Q: The target is an archaeal DUF5710 domain-containing protein: MTLNYKKSENIFVLKCSFSEKNQAKDTGFHWNPTKKWWWTKNVESASLFSGYANDATLEYLVEELKKIQKNRGF

The starting antibody Fv, numbered sequentially along each chain, is: VH: EVQLVESGGGVVQPGRSLRLSCAASEFNIESYDLHWVRQAPGKGLEWVALIHGVLDKQYYADSVKGRFTISRDNSKNTLYLQMNSLRAEDTAVYYCARIRRSPNGDSYNKEVWGQGTTVTVSS VL: EIVMTQSPAFMSATPGDKVNISCKASQDINRHLNWYQQKPGEAAIFIIQEASNLVPGISPRFSGSGYGTDFTLTINNIESEDAAYYFCLQVNNYRFTFGGGTKVEIK

Co-folded model of the target and the binder:
Amino acid sequence: MTLNYKKSENIFVLKCSFSEKNQAKDTGFHWNPTKKWWWTKNVESASLFSGYANDATLEYLVEELKKIQKNRGF
Amino acid sequence: EVQLVESGGGVVQPGRSLRLSCAASEFNIESYDLHWVRQAPGKGLEWVALIHGVLDKQYYADSVKGRFTISRDNSKNTLYLQMNSLRAEDTAVYYCARIRRSPNGDSYNKEVWGQGTTVTVSS
Amino acid sequence: EIVMTQSPAFMSATPGDKVNISCKASQDINRHLNWYQQKPGEAAIFIIQEASNLVPGISPRFSGSGYGTDFTLTINNIESEDAAYYFCLQVNNYRFTFGGGTKVEIK
Repeated sequence: MTLNYKKSENIFVLKCSFSEKNQAKDTGFHWNPTKKWWWTKNVESASLFSGYANDATLEYLVEELKKIQKNRGF
Repeated sequence: EVQLVESGGGVVQPGRSLRLSCAASEFNIESYDLHWVRQAPGKGLEWVALIHGVLDKQYYADSVKGRFTISRDNSKNTLYLQMNSLRAEDTAVYYCARIRRSPNGDSYNKEVWGQGTTVTVSS
Repeated sequence: EIVMTQSPAFMSATPGDKVNISCKASQDINRHLNWYQQKPGEAAIFIIQEASNLVPGISPRFSGSGYGTDFTLTINNIESEDAAYYFCLQVNNYRFTFGGGTKVEIK
């Protein structure tokens, strides 16, 4: 299982085996049948898989979560 | 080099509290999942707790849930384990660790463990 | 809680042997299993990630296999320096569990 941010499409892509599909679906990732990957724009959903992210994706997740927290007033 | 250094271990009586610290160097702890793992004398490894770096969520082993609190201070680059209501079975060497779940890019080889700090709970 | 059962608890080997260590999960964990080596008085060393991926810098004599509930660590052409405890760790969820360990001695 890997999580990568694709800057060109502004999405998080989760690549996993078929047996792992329910983990992706239950967290709100969407299946792209053409590209055959799970994707989301939702930072909080993607952050649940940060243990599978590369360093660039981790950095982006942290930056985006800080913006979300600031907008909530905390 | 990337390092984790534990401190705060000692000898305490049952029912007392102790706070362990884990200082990180050469990386920022903010985005990484960080763990406490313990090993009782002559026993195997036991996972204790995890703080989810990005979401700041905490997870605990059943053996410590309700008594231990994992936390961090990103400004001090330090992980903590607050241990309350200590029991004899909590006697162990406590390690902090940065554990990766997947071989993804350059972060794959960045698993780091500390040298450990010893906690002894005895009357 | 996912229980990890290692076997054997102990084994003795001769240099040059091929050694297999078993780790069994109480439920399906896919391939989300790590292996560690721990020599006496030392911290654990990460050797295999995600059932079969050799950590960079670890001897290619080590290999891992398995999927679902049954996993194996293999040490080919075992050497005296391989005398250690070996532990599996399941990382399938945010509640990690170690196996009980296997002590390997070299004659």

A: All structures and binding changes here come from a computational model's assessment of predicted interfaces, not from measurement.

Q: What happens with alanine in place of heavy-chain Ser107, a CDR-H3 residue with no lasting target contact?

A: The predicted effect is neutral, so the starting sequence remains the working design. Alanine makes no lasting contact either, and heavy-chain Tyr32 loses its hydrogen bond to target Asp55. The serine hydroxyl seems dispensable.

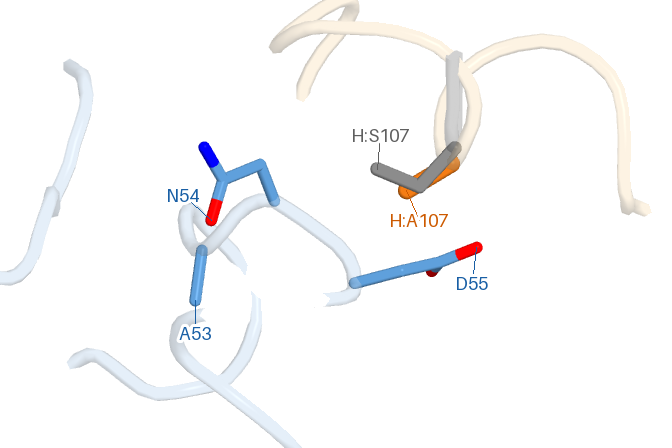
Alanine in place of heavy-chain Ser107 near target Ala53, Asn54 and Asp55, with the old side chain gray, the new one orange and target residues blue. Here and below, any dashes link polar atoms that lie close in one sampled model; the text follows the consensus of the predictions, so the two can differ.

Q: Heavy-chain Tyr32 in CDR-H1 hydrogen-bonds to target Asp55 and rests against Leu58, while heavy-chain His52 in CDR-H2 bonds to target Ser50 and the Ser47 backbone. What about lysine in place of Tyr32 and glutamine in place of His52?

A: The pair is computed to be favorable and enters the working design. Lys32 keeps only the contact with target Leu58. Gln52 retains histidine's bonds and also reaches the target's Leu48 backbone, whose side chain now meets heavy-chain Lys57. A flexible amide may suit these backbone groups, and a positive charge the nearby Asp55, but neither mutation can be credited alone.

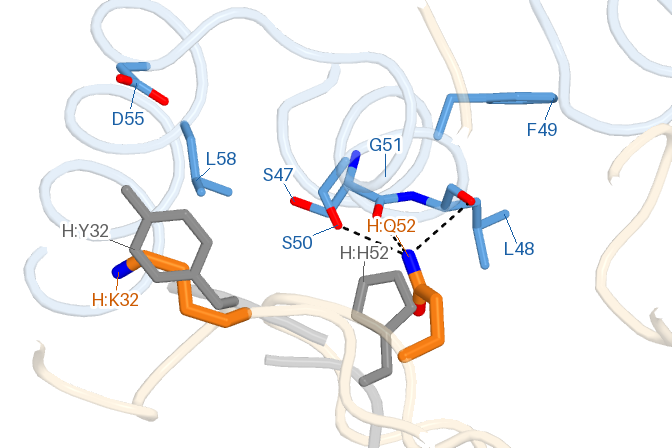
Lysine in place of heavy-chain Tyr32 and glutamine in place of His52, with target Ser47 to Gly51, Asp55 and Leu58.

Q: Heavy-chain Gly53 in CDR-H2 just grazes target Ser50. How does lysine in its place fare?

A: This variant is far less likely to bind, by the model, and is dropped. No reliable complex is predicted, so the cause is uncertain, but a long side chain may not fit here.

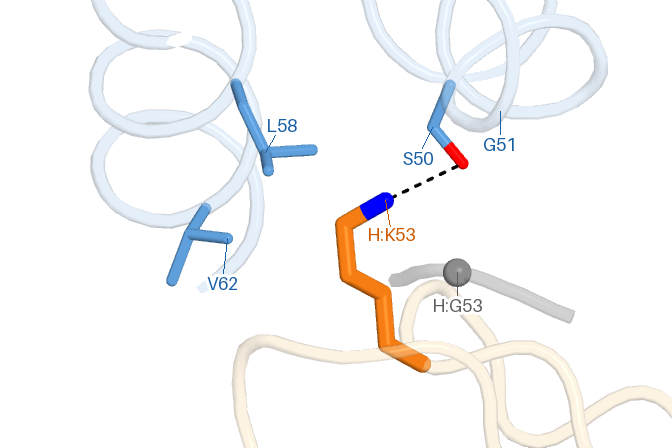
Lysine in place of heavy-chain Gly53, with target Ser50, Gly51, Leu58 and Val62.

Q: And phenylalanine in place of that same Gly53?

A: The predicted effect is negative, again without a trustworthy structure, and glycine stays. Since charged and hydrophobic replacements both lose ground, the position may need glycine's small size or backbone freedom.

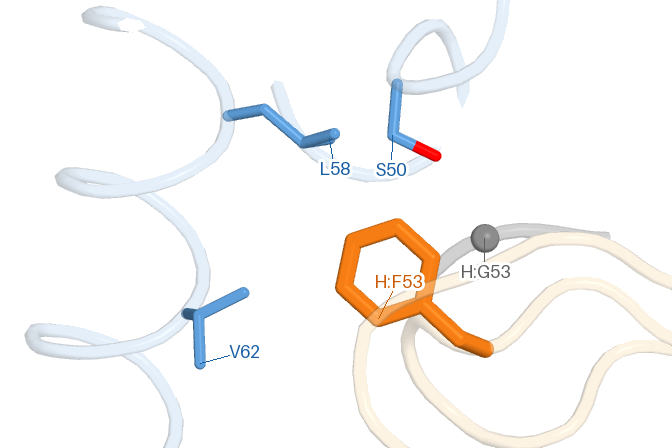
Phenylalanine in place of heavy-chain Gly53, with target Ser50, Leu58 and Val62.

Q: Heavy-chain Lys57 in CDR-H2 lies against target Leu48. What does tryptophan in its place do?

A: The model sees essentially no change, so lysine is kept. Tryptophan also meets target Leu48, while heavy-chain Gln52 loses its bond to that residue's backbone. The larger hydrophobic surface apparently offers no net advantage.

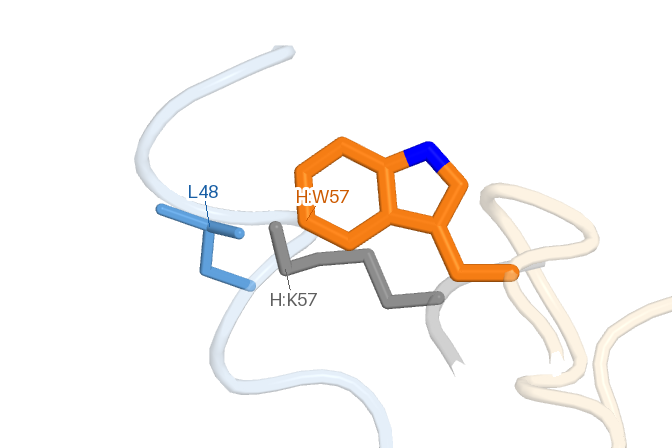
Tryptophan in place of heavy-chain Lys57, beside target Leu48.

Q: Light-chain Tyr94 in CDR-L3 hydrogen-bonds to the backbone of target Leu48. What about histidine in its place?

A: The mutation is computed to be neutral and is not carried forward. Histidine makes the same bond, so one polar ring seems able to stand in for the other.

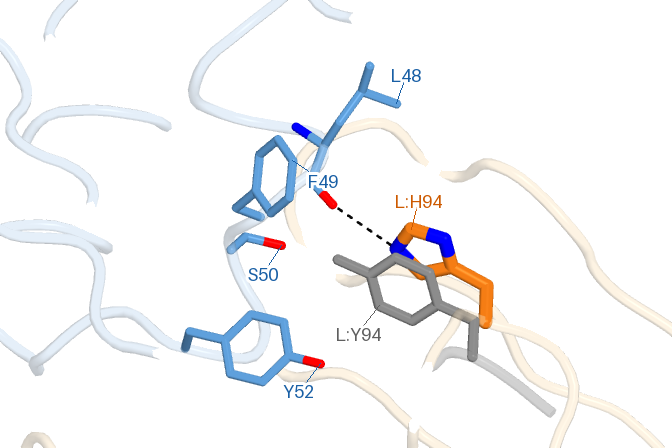
Histidine in place of light-chain Tyr94, with target Leu48, Phe49, Ser50 and Tyr52.

Q: Heavy-chain Leu55 in CDR-H2 nestles against target Ser47, Leu48 and Leu65. How does tyrosine in its place compare?

A: It is less likely to bind, by the model, and leucine stays. Tyrosine holds only target Leu65, and neighboring heavy-chain residues 52, 54 and 57 also lose contacts with target Ser47 or Leu48. Gains elsewhere evidently fall short. The ring probably fits this short helix less well than leucine does.

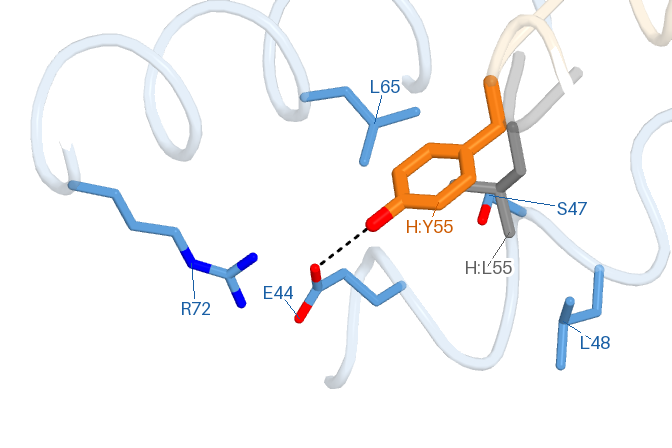
Tyrosine in place of heavy-chain Leu55, with target Glu44, Ser47, Leu48, Leu65 and Arg72.

Q: Heavy-chain Arg101 in CDR-H3 lies along target Gly51 and Tyr52, hydrogen-bonding to the latter. What if tryptophan in place of Arg101 accompanies phenylalanine in place of heavy-chain Gly53, beside target Ser50?

A: The combination is computed to be unfavorable and is set aside, with no dependable binding arrangement. Phenylalanine alone already has a negative predicted effect, so tryptophan's own part is unclear.

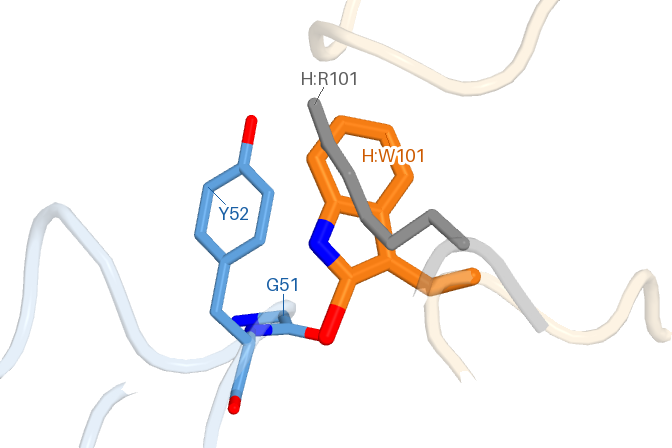
Tryptophan in place of heavy-chain Arg101, with target Gly51 and Tyr52.

Q: What about glycine in place of heavy-chain Leu55, the residue against target Ser47, Leu48 and Leu65?

A: The predicted effect is negative, so the working design is unchanged. Glycine merely brushes target Leu65. Like tyrosine, it gives up target Ser47 and Leu48, suggesting that a medium-sized hydrophobic side chain covers them best.

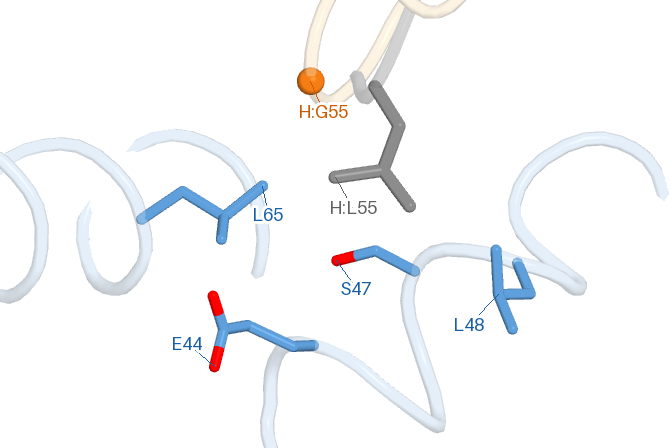
Glycine in place of heavy-chain Leu55, with target Glu44, Ser47, Leu48 and Leu65.

Q: In CDR-H3, heavy-chain Pro103 has no persistent target contact, and Ser107 now skims target Asp55. What comes of serine in place of Pro103 and aspartate in place of Ser107?

A: This variant is more likely to bind, by the model, and becomes the working design. Ser103 makes no lasting contact, and Asp107 sits near target Asp55, normally a repulsive pairing. However, heavy-chain Arg98 gains a salt bridge to Asp55, and heavy-chain Glu30 and Val54 gain contacts with target Val62 and Leu61, respectively, although some with Leu48 disappear. The loop may settle differently, with neither mutation's share isolated.

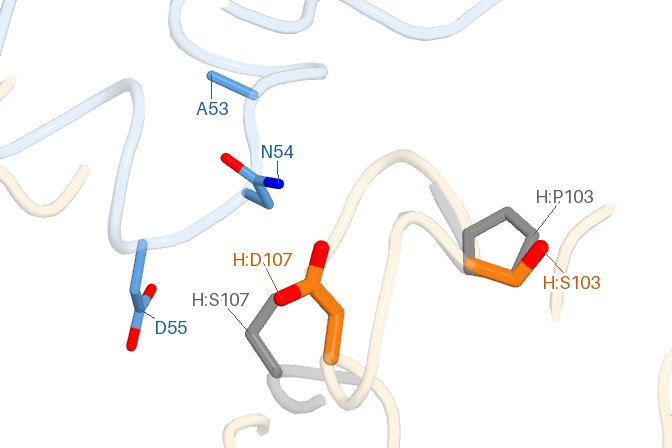
Serine in place of heavy-chain Pro103 and aspartate in place of Ser107, with target Ala53, Asn54 and Asp55.

Q: Heavy-chain Arg100, also in CDR-H3, hydrogen-bonds to the backbone of target Ala53. What does isoleucine in its place do?

A: The predicted effect is positive, and the working design takes it up. Isoleucine has no regular contact with the target. Heavy-chain Ser103 gains a bond to the target's Met1 backbone, while heavy-chain Asn104 loses backbone bonds to target Leu3 and Tyr52. These exchanges don't clearly explain the gain, which may reflect loop shape.

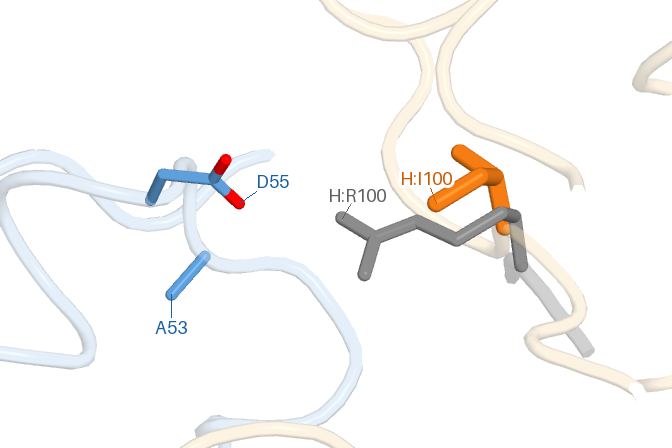
Isoleucine in place of heavy-chain Arg100, with target Ala53 and Asp55.

Q: In CDR-H1, heavy-chain Glu30 touches target Val62 and forms a salt bridge with Lys66, while heavy-chain Lys32 lightly meets target Asp55, Leu58 and Glu59. What about valine in place of Glu30 and isoleucine in place of Lys32?

A: Together they are computed to be strongly unfavorable and are discarded. The model cannot place the antibody with confidence. Both mutations remove charges that complement this target helix, a plausible cause, though either could dominate.

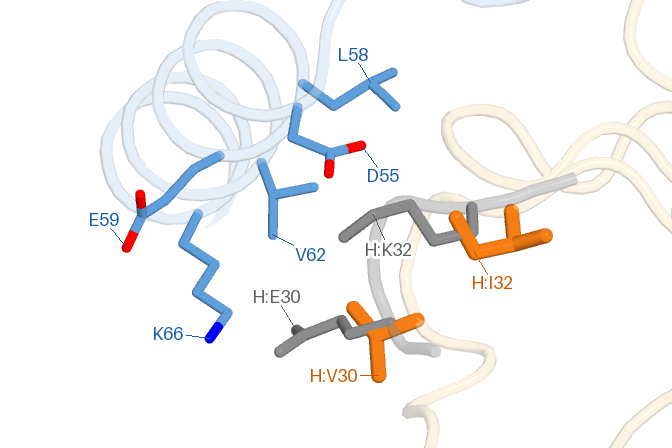
Valine in place of heavy-chain Glu30 and isoleucine in place of Lys32, with target Asp55, Leu58, Glu59, Val62 and Lys66.

Q: Heavy-chain Val54 in CDR-H2 sits among target Ser50, Leu58, Leu61 and Val62. Light-chain Asn30 in CDR-L1 hydrogen-bonds to target Ser17 and Ser19. How do glutamate in place of Val54 and aspartate in place of Asn30 fare?

A: The variant is much less likely to bind, by the model, yields no credible complex, and is dropped. Glutamate would push a charge into a hydrophobic patch, and aspartate would bring one near target Glu20. Either or both could be responsible.

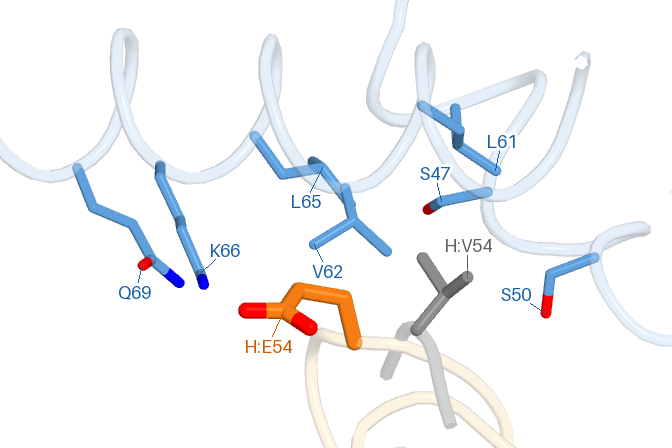
Glutamate in place of heavy-chain Val54, with target Ser47, Ser50, Leu61, Val62, Leu65, Lys66 and Gln69.

Q: In CDR-H1, heavy-chain Ser31 rests on target Leu58, and heavy-chain Asp33 faintly contacts target Gly51. What follows from lysine in place of Ser31 and glutamine in place of Asp33?

A: The predicted effect is strongly negative, and neither is kept. The complex is too uncertain to read contacts from. Both side chains grow longer, so crowding is one possibility.

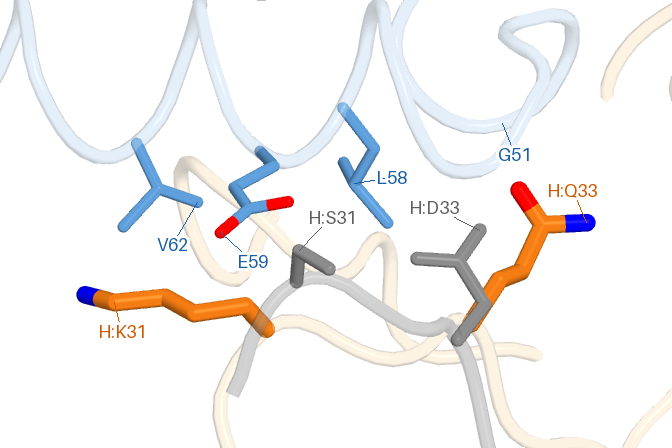
Lysine in place of heavy-chain Ser31 and glutamine in place of Asp33, with target Gly51, Leu58, Glu59 and Val62.

Q: And arginine in place of heavy-chain Ser31 alone, against target Leu58?

A: That is computed to be highly unfavorable, with no reliable structure, so serine stays. A long, positive side chain probably fits poorly against this hydrophobic helix face, despite target Glu59 nearby. The same could apply to the lysine variant.

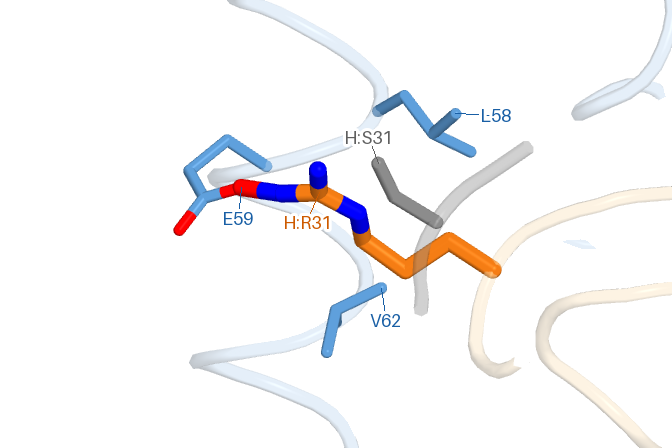
Arginine in place of heavy-chain Ser31, with target Leu58, Glu59 and Val62.

Q: What about glutamate in place of light-chain Tyr94, which bonds to the target's Leu48 backbone?

A: The mutation is computed to be favorable and joins the working design. Glutamate loses that bond and makes no stable target contact, so the contacts leave the gain unexplained. Since histidine keeps the bond without benefit, it appears inessential.

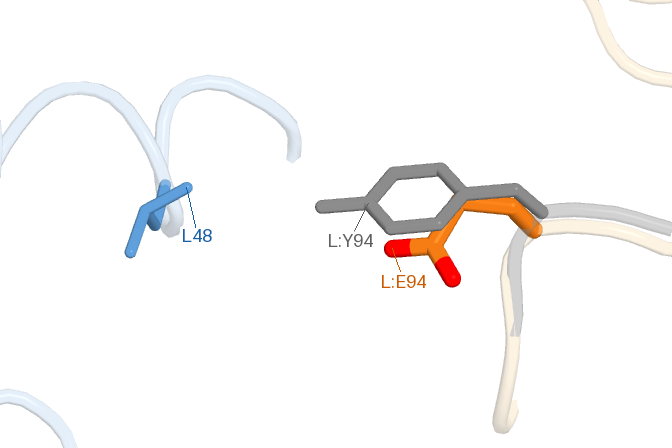
Glutamate in place of light-chain Tyr94, near target Leu48.

Q: Which design comes out best overall?

A: This latest working design, which is far more likely to bind than the start, by the model, and has a confidently predicted interface. It carries heavy-chain Lys32, Gln52, Ile100, Ser103 and Asp107, plus light-chain Glu94.

Its sequence is: VH: EVQLVESGGGVVQPGRSLRLSCAASEFNIESKDLHWVRQAPGKGLEWVALIQGVLDKQYYADSVKGRFTISRDNSKNTLYLQMNSLRAEDTAVYYCARIIRSSNGDDYNKEVWGQGTTVTVSS VL: EIVMTQSPAFMSATPGDKVNISCKASQDINRHLNWYQQKPGEAAIFIIQEASNLVPGISPRFSGSGYGTDFTLTINNIESEDAAYYFCLQVNNERFTFGGGTKVEIK

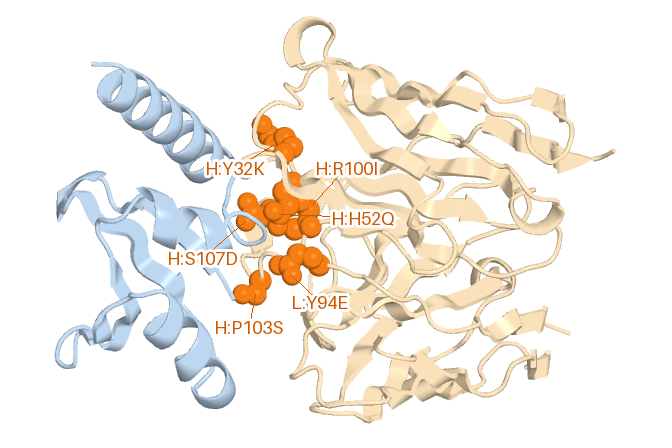
The whole final complex, with the target pale blue, the antibody pale orange and side chains that differ from the start as orange spheres.

Q: What does this target want from a binder?

A: The predictions favor compact side chains against the target's helices: hydrophobic heavy-chain Val54 against target Leu58, Leu61 and Val62, heavy-chain Leu55 against target Ser47 and Leu48, and small heavy-chain Ser31 against target Leu58 and Val62.

Complementary charges flank that patch. Heavy-chain Glu30 pairs with target Lys66, while heavy-chain Arg98 and Lys110 form salt bridges with target Asp55, which heavy-chain Lys32 also touches.

Polar groups complete the modelled interface. Heavy-chain Arg101 bonds to target Tyr52, heavy-chain Ser103 to the target's Met1 backbone, and light-chain Asn30, His32 and Tyr67 to the target's Ser17, Ser19 and Glu20 region.

The predictions argue against bulk at heavy-chain positions 31 and 53, and against a ring or glycine at 55. On evidence from paired mutations only, they also disfavor removing the charges at heavy-chain 30 and 32, or adding acids at heavy-chain 54 and light-chain 30.